# Fitting a nanobody to a nucleotidyltransferase domain

How does a binder hold a helical surface where greasy side chains lie beside charged ones? Covering leucines is favorable, but covering a glutamate strips away water that a polar partner must replace. That is the problem posed by this site on a nucleotidyltransferase domain-containing protein from Alphaproteobacteria. Every structure here, and every gain, loss or tie, is a computed estimate rather than a measurement.

Target: MRRHDAIAALKGQSDAMRALGATGLYLFGSTVRDGASGSSDLDVFVDYDVHSSFSLIELVEIKQLLELRLGVQVDLTTRDSLDPLLRDRIEAWAERIF

Starting nanobody: EVQLVESGGGLVQPGGSLRLSCAASGSIFNVRIMAWYRQAPGKGRELVAGIFRAGITAYADSVKGRFTISRDNAKNTLYLQMNSLRPEDTAVYYCAFLTYNRGTKEIYYYWGQGTLVTVSS

Structure prediction before any mutation:
Amino acid sequence: MRRHDAIAALKGQSDAMRALGATGLYLFGSTVRDGASGSSDLDVFVDYDVHSSFSLIELVEIKQLLELRLGVQVDLTTRDSLDPLLRDRIEAWAERIF
Amino acid sequence: EVQLVESGGGLVQPGGSLRLSCAASGSIFNVRIMAWYRQAPGKGRELVAGIFRAGITAYADSVKGRFTISRDNAKNTLYLQMNSLRPEDTAVYYCAFLTYNRGTKEIYYYWGQGTLVTVSS
């Protein structure tokens, strides 16, 4: 999936992502990877309300919903779980979906 | 111990329809996802359709517009209506309920034993 197509598809999911507890959604990663099956991973991180009951299960829900609706594998994490060696670069270059 | 049991599979011609059912043998609490998976011969198990929180439904591209997932909460039953069936839909179909216990912070999967769907002329 090309980057601009991924951005458009993720924006189309904004209401559903908010309903599942995301307060922000970001696309990162520099390239679309080709797989043997023709699928590729998307790297996504979310923000959430730290005072809410948002937990591991919301990440599973968001990941599975996005994978179904986008037709690609999604690597989902939170902002504070980003790779510490890459965190500043990822945050600086990430595309904000909402 | 609660079990999920699928039914409604069988042999059908291309273009035909089947309705799969999945019933739980007892009460399952804290269900977050109700889903159908399938496994074709020689392939991995794939997610086909899901019902998520707030009644949100989603489908894999390969079945969108042909399959409809639904639930009957009063009867603790999940359904998959499969229309316009194709030979590539041939697989064992599994239902799954994903639960979450906030106290233990554990995710539990309940799986059915599967029902075979064969689409062949």
């Amino acid at each position: 999936m090309r980057r601009h197509d991924a951005i458009a598809a993720l924006k189309g999911q904004s209401d559903a992502m908010r309903a599942l507890g995301a307060t922000g959604l970001y696309l990162f990663g520099s390239t679309v990877r080709d797989g043997a099956s023709g699928s590729s991973d998307l790297d996504v991180f979310v923000d959430y309300d730290v005072h809410s009951s948002f937990s591991l299960i919301e990440l599973v829900e968001i990941k599975q919903l996005l994978e179904l609706r986008l037709g690609v594998q999604v690597d989902l994490t939170t902002r504070d779980s980003l790779d510490p060696l890459l965190r500043d670069r990822i945050e600086a270059w990430a595309e904000r979906i909402f | 111990e609660v079990q999920l049991v699928e039914s409604g599979g069988g042999l059908v011609q291309p273009g035909g329809s089947l309705r799969l059912s999945c019933a739980a043998s007892g009460s399952i609490f804290n269900v977050r996802i109700m889903a159908w998976y399938r496994q074709a011969p020689g392939k991995g198990r794939e997610l086909v359709a899901g019902i998520f929180r707030a009644g949100i439904t989603a489908y894999a591209d390969s079945v969108k517009g042909r399959f409809t997932i639904s639930r009957d909460n009063a009867k603790n039953t999940l359904y998959l209506q499969m229309n316009s069936l194709r030979p590539e839909d041939t697989a064992v179909y599994y239902c799954a309920f994903l639960t979450y216990n906030r106290g233990t912070k554990e995710i539990y999967y309940y799986w059915g034993q599967g029902t075979l769907v064969t689409v062949s002329s």

Numbering runs sequentially along each chain, not by an antibody scheme. Mutations are always in the binder, and each variant is built on the current lead, initially the starting nanobody.

## 1. Ile33→Tyr + Ala58→Tyr + Tyr59→Leu

Ile33 rests on target Glu61, Ala58 meets target Leu68 and Arg69, and Tyr59 grazes that leucine. If built, would this variant outbind the current lead?

Prediction: Probably not; they would be even. Tyr33 shifts to target Gln64, Tyr58 keeps only Leu68, and Leu59 makes no lasting contact. Binder Arg53 switches its salt bridge from target Glu58 to Glu61, so contacts seem traded rather than gained.

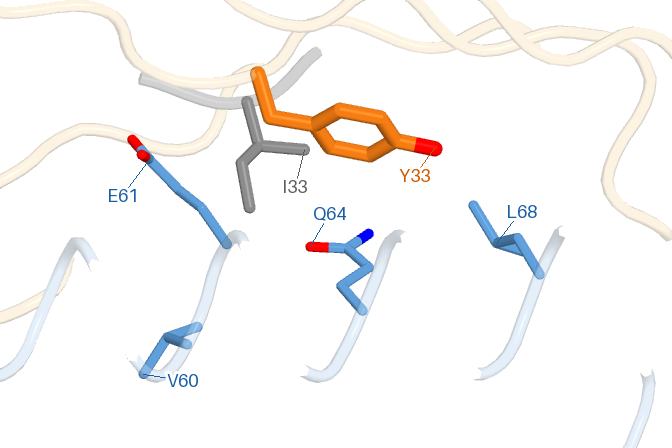
Ile33→Tyr near target Val60, Glu61, Gln64 and Leu68, with the old side chain gray, the new one orange and target residues blue. These views use one predicted model apiece and draw its polar contacts as dashes; the text follows the consensus of the predictions, so the two can differ.

## 2. Arg32→Asn + Ala58→Tyr + Arg102→Gln

Arg32 forms salt bridges with target Glu58 and Glu61. Arg102 pairs with Glu58 and hydrogen-bonds to target Ser53 and Ser55, while Ala58 meets Leu68 and Arg69. Do these mutations make a better binder?

Prediction: No, a much worse one, with no reliable docking. Removing two positive charges beside the glutamates is a plausible cause, though no mutation is isolated.

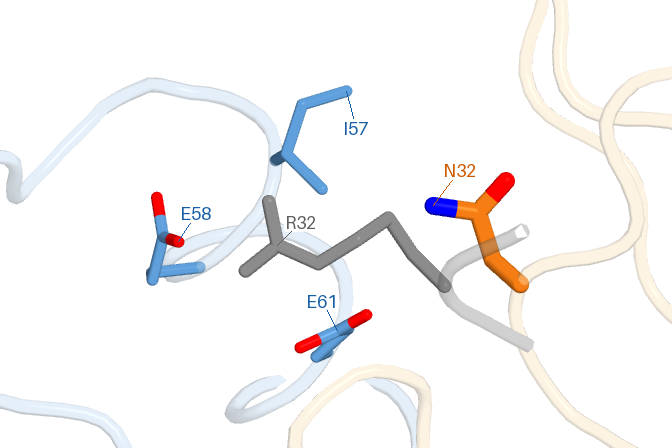
Arg32→Asn near target Ile57, Glu58 and Glu61.

## 3. Gly50→Phe + Arg53→Glu + Ile56→Val

Gly50 skims target Leu68, and Ile56 covers target Ala16, Leu20 and Leu65. Arg53 pairs with target Glu58 and hydrogen-bonds to the backbone of Ala19 and Leu20. What happens to binding?

Prediction: Little changes. Phe50 lies against target Gln64, Leu65 and Leu68, but Glu53 disengages and Val56 keeps only Leu65. The new packing may offset the losses.

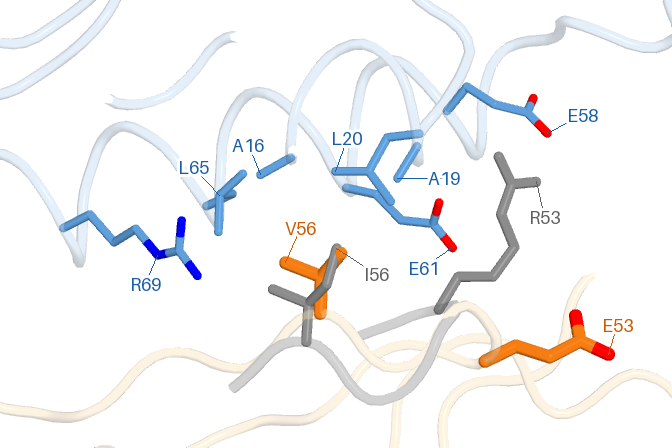
Ile56→Val + Arg53→Glu near target Ala16, Ala19, Leu20, Glu58 and Leu65.

## 4. Tyr59→Asn

Tyr59, in CDR2, only brushes target Leu68. Would an asparagine version beat the current lead?

Prediction: Most likely, yes, and it becomes the current lead. Asn59 touches Leu68 just as lightly, so the contacts leave the gain unexplained.

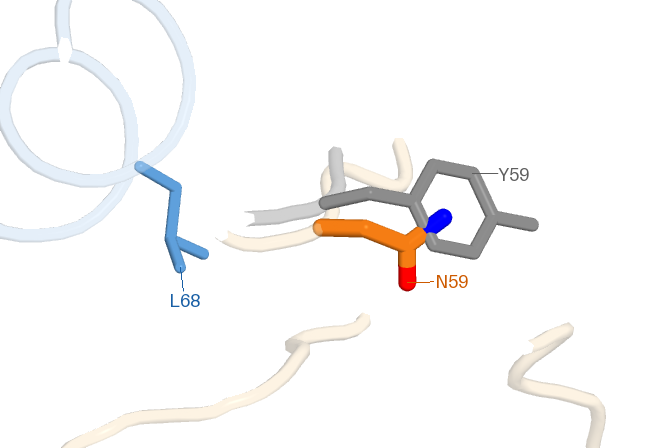
Tyr59→Asn near target Leu68.

## 5. Arg53→Ser

Arg53 stretches from CDR2 to target Ala19, Leu20 and Glu58. Does serine here improve the binder?

Prediction: Yes, it does, and the mutation is kept. Binder Ser53 hydrogen-bonds to target Glu61 through both backbone and side chain. A compact donor may satisfy that carboxylate at less cost than pinning down a long, flexible arginine.

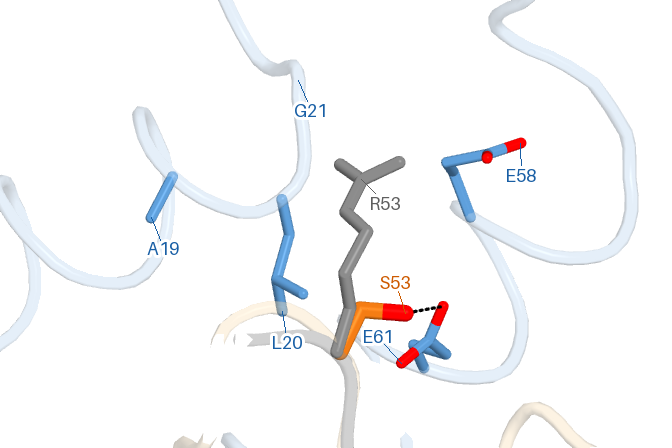
Arg53→Ser near target Ala19, Leu20, Glu58 and Glu61.

## 6. Phe52→Asn

Phe52, also in CDR2, spans target Glu61, Gln64, Leu65 and Leu68. What consequence does asparagine have?

Prediction: Binding becomes much weaker, and no convincing complex forms. A small amide probably cannot replace the ring's broad cover of the leucines.

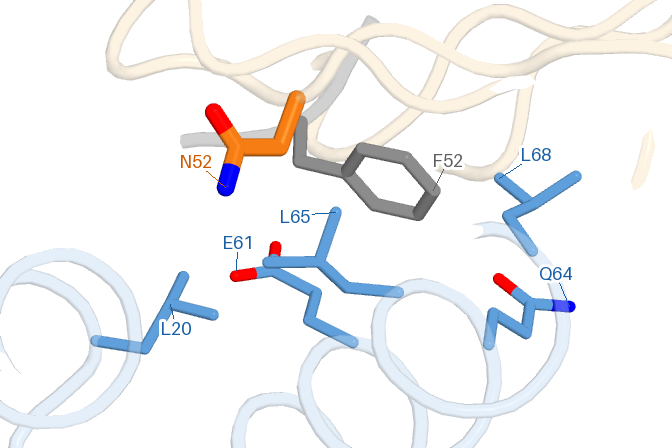
Phe52→Asn near target Glu61, Gln64, Leu65 and Leu68.

## 7. Arg32→Leu + Tyr100→Leu + Tyr109→Gln

Arg32 pairs with both target glutamates, Tyr100 hydrogen-bonds to target Ser55 and leans on Ile57, and Tyr109 has no regular partner. Would this variant bind more tightly?

Prediction: Probably not; it falls far short, with its placement uncertain. Leucines can supply neither the salt bridges nor the hydrogen bond, but the blame cannot be apportioned.

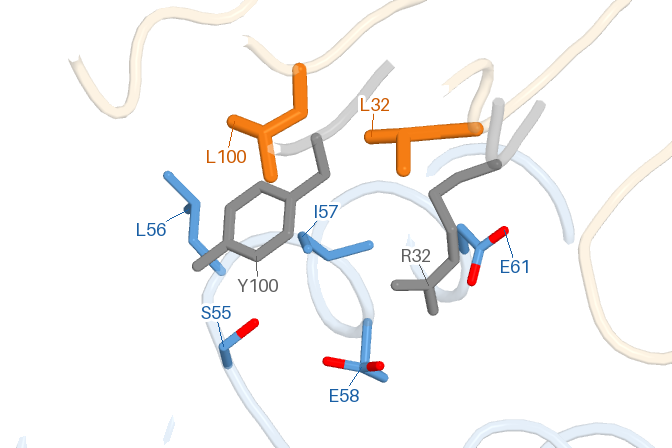
Arg32→Leu + Tyr100→Leu near target Ser55, Ile57, Glu58 and Glu61.

## 8. Arg32→His

From CDR1, Arg32 lies on target Ile57 while pairing with Glu58 and Glu61. Does histidine make a better binder?

Prediction: No, it is about the same, so arginine stays. His32 keeps the Ile57 contact without the salt bridges, which suggests they are dispensable when a polar ring takes their place.

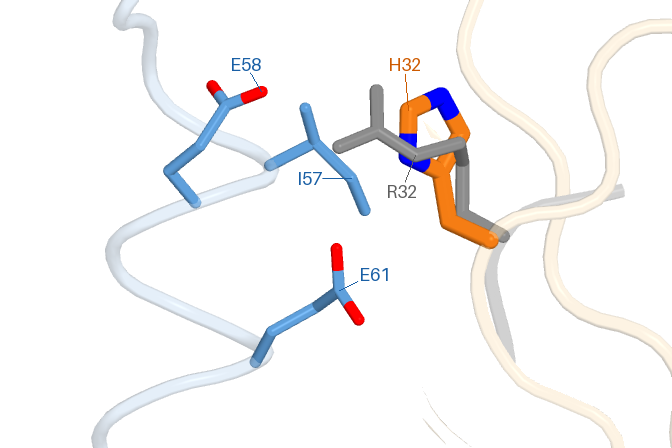
Arg32→His near target Ile57, Glu58 and Glu61.

## 9. Ser53→Ile

Binder Ser53 hydrogen-bonds to target Glu61. How does isoleucine affect binding?

Prediction: Binding weakens sharply. Ile53 merely grazes target Leu20 and Glu61, and the hydrogen bonds vanish. It has no hydroxyl, and its branched bulk may keep the backbone from the carboxylate.

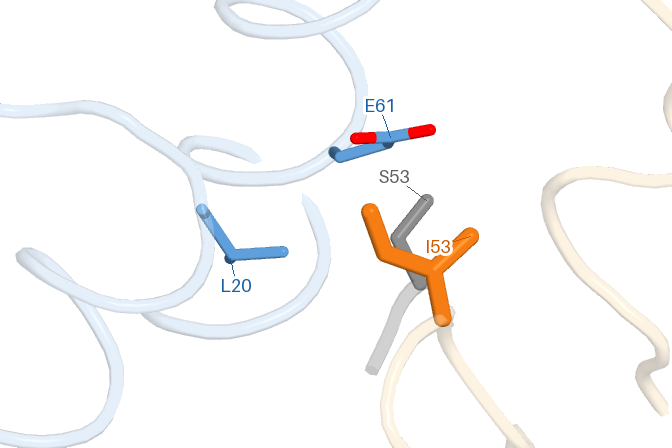
Ser53→Ile near target Leu20 and Glu61.

## 10. Arg32→Ile

Arg32 contacts target Ile57, Glu58 and Glu61. Would an isoleucine version outdo the current lead?

Prediction: Probably not; it trails badly. Ile32 still meets Ile57, but binder Tyr100 and Ile107 lose some packing. Histidine also lacks the salt bridges and fares acceptably, so the likelier trouble is a branched, nonpolar group beside the acids.

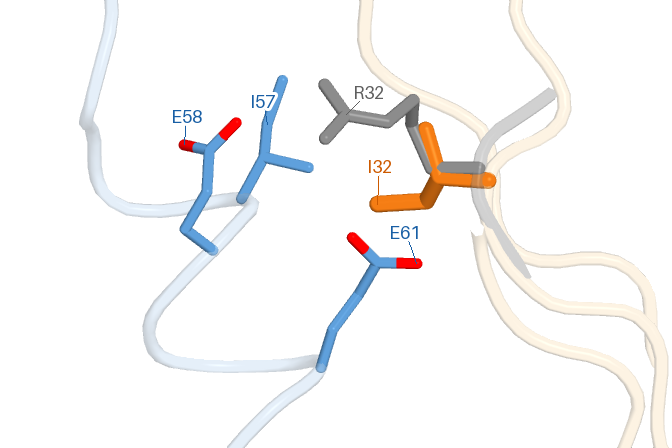
Arg32→Ile near target Ile57, Glu58 and Glu61.

## 11. Ala58→Asn

Ala58, in CDR2, tucks against target Leu68 and Arg69. Is asparagine an improvement?

Prediction: No, the binder is far worse and finds no dependable fit. Tyrosine is tolerated here in variant 1, alongside other mutations, so burying a polar amide against leucine seems a better explanation than size.

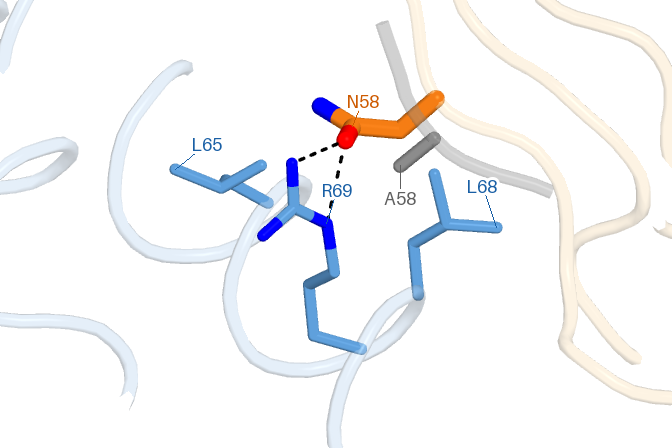
Ala58→Asn near target Leu65, Leu68 and Arg69.

## 12. Arg32→Ser + Gly50→Ser + Ile56→Tyr

Arg32 pairs with the target glutamates, Gly50 skims target Leu68, and Ile56 covers target Ala16, Leu20 and Leu65. What follows for binding?

Prediction: It becomes much weaker. Ser50 gains a hydrogen bond to target Gln64, but Ser32 forms no salt bridges, Tyr56 leaves the leucines for Ala16 and Ala19, and binder Phe52 loses Leu68. Together, these losses probably outweigh the new bond.

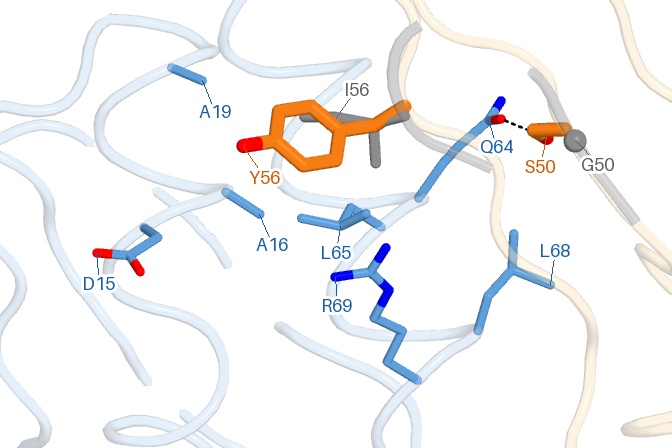
Ile56→Tyr + Gly50→Ser near target Ala16, Ala19, Gln64, Leu65 and Leu68.

## 13. Ile33→Ala + Tyr100→Arg + Ile107→Ser

Ile33 rests on target Glu61, Tyr100 on target Ser55 and Ile57, and Ile107 on target Leu56, Ile57 and Val60. Would this variant surpass the current lead?

Prediction: Probably not; it lags far behind, and the model cannot place it with confidence. The combined loss of nonpolar packing along this helix is a likely reason.

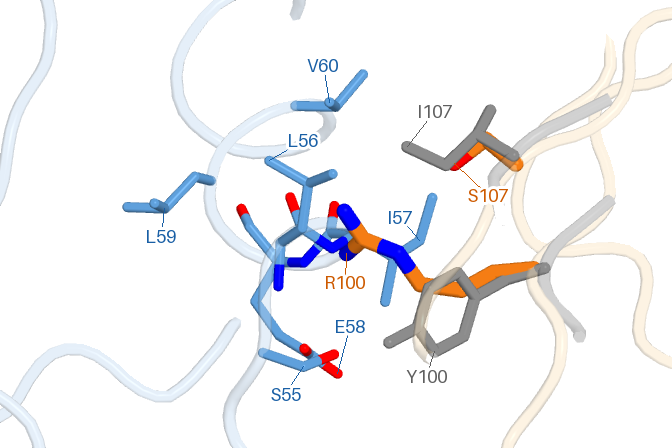
Tyr100→Arg + Ile107→Ser, laid onto the earlier design's pose, near target Ser55, Leu56, Ile57 and Val60.

## 14. Ile56→Leu + Leu98→Tyr + Arg102→Tyr

Ile56 covers target Ala16, Leu20 and Leu65. In CDR3, Leu98 hardly reaches target Val60 and Gln64, and Arg102 now only brushes target Ser53. Do these mutations make a better binder?

Prediction: Yes, and all three carry forward. Tyr98 packs against Val60 and hydrogen-bonds to Gln64, as binder Tyr37 now does too. Binder Leu56 keeps Ala16 and Leu20, while Tyr102 touches the target lightly. The bonds to Gln64 may explain the gain, though no mutation is tested alone.

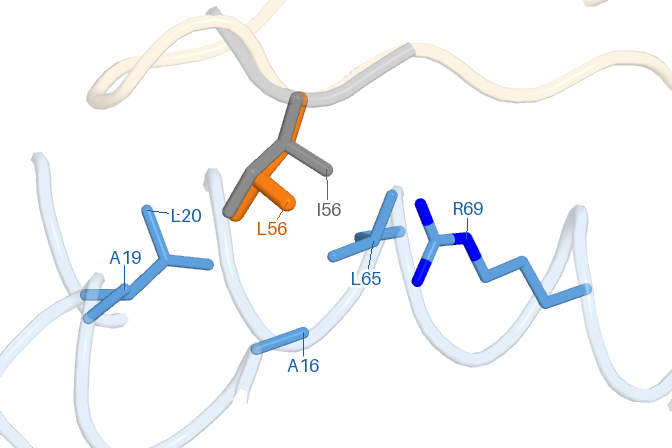
Ile56→Leu near target Ala16, Ala19, Leu20 and Leu65.

## 15. Tyr102→Thr

Tyr102 skims target Ser53, Ser55 and Glu58. What does threonine do to binding?

Prediction: Essentially nothing, so tyrosine stays. Thr102 has no persistent contact, suggesting that the ring contributes little.

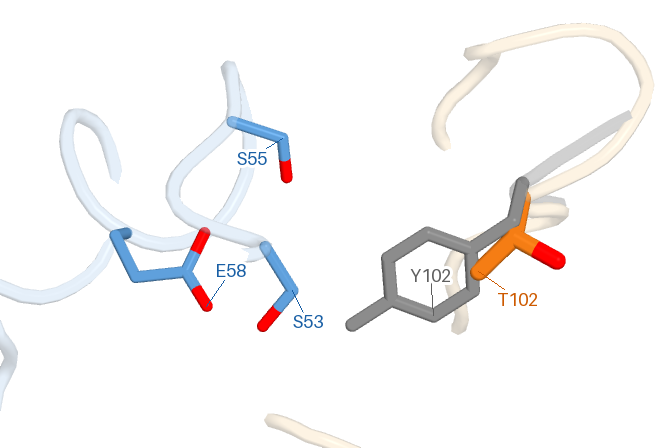
Tyr102→Thr near target Ser53, Ser55 and Glu58.

## 16. Phe52→Thr + Ser53→Thr + Tyr102→Phe

Phe52 spans target Glu61, Gln64, Leu65 and Leu68, binder Ser53 bonds to Glu61, and Tyr102 sits at the fringe. Would this variant beat the current lead?

Prediction: Probably not; it falls far short and has no trustworthy binding orientation. Losing the Phe52 ring is the main suspect, given variant 6, though branching at position 53 may also hurt.

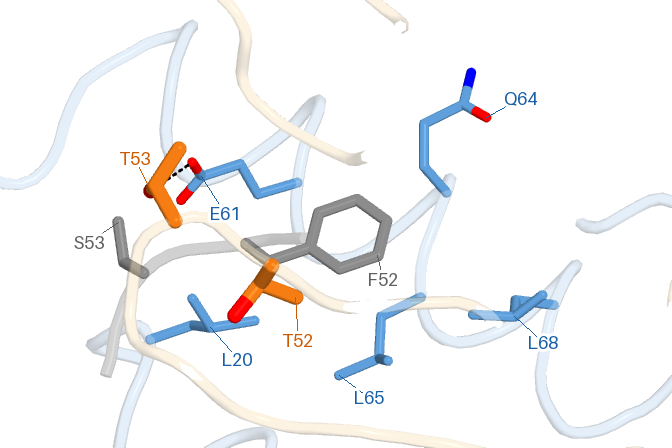
Phe52→Thr + Ser53→Thr near target Leu20, Glu61, Gln64, Leu65 and Leu68.

## What does this target want?

The best design is variant 14, carrying Arg53→Ser + Ile56→Leu + Tyr59→Asn + Leu98→Tyr + Arg102→Tyr. It is predicted to bind far better than the starting nanobody, with a confidently modelled interface.

Final sequence: EVQLVESGGGLVQPGGSLRLSCAASGSIFNVRIMAWYRQAPGKGRELVAGIFSAGLTANADSVKGRFTISRDNAKNTLYLQMNSLRPEDTAVYYCAFYTYNYGTKEIYYYWGQGTLVTVSS

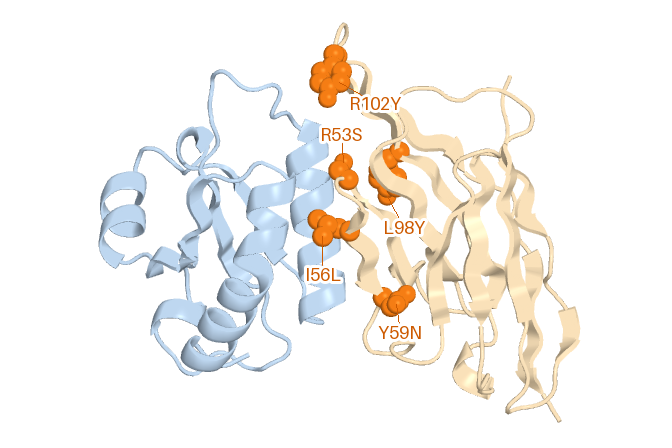
The final complex, with the target pale blue, the binder pale orange and side chains that differ from the start as orange spheres.

The predictions favor nonpolar cover for the target's helices: an aromatic ring at binder position 52 over target Leu65 and Leu68, alanine at 58 beside Leu68, and an aliphatic residue at 56 against Ala16 and Leu20. Binder Ile33, Tyr100 and Ile107 cover the stretch from target Ser55 to Glu61, though none is tested alone.

They also favor polar partners for the polar groups: serine at binder position 53 for target Glu61, arginine or histidine at 32 beside the glutamates, and possibly tyrosine at 98 for Gln64. Asparagine at 59 helps for unclear reasons, and 102 appears tolerant in the final design. The modelled pitfalls are branched nonpolar residues at 32 or 53, next to the acids, and small polar amides at 52 or 58, over the leucines.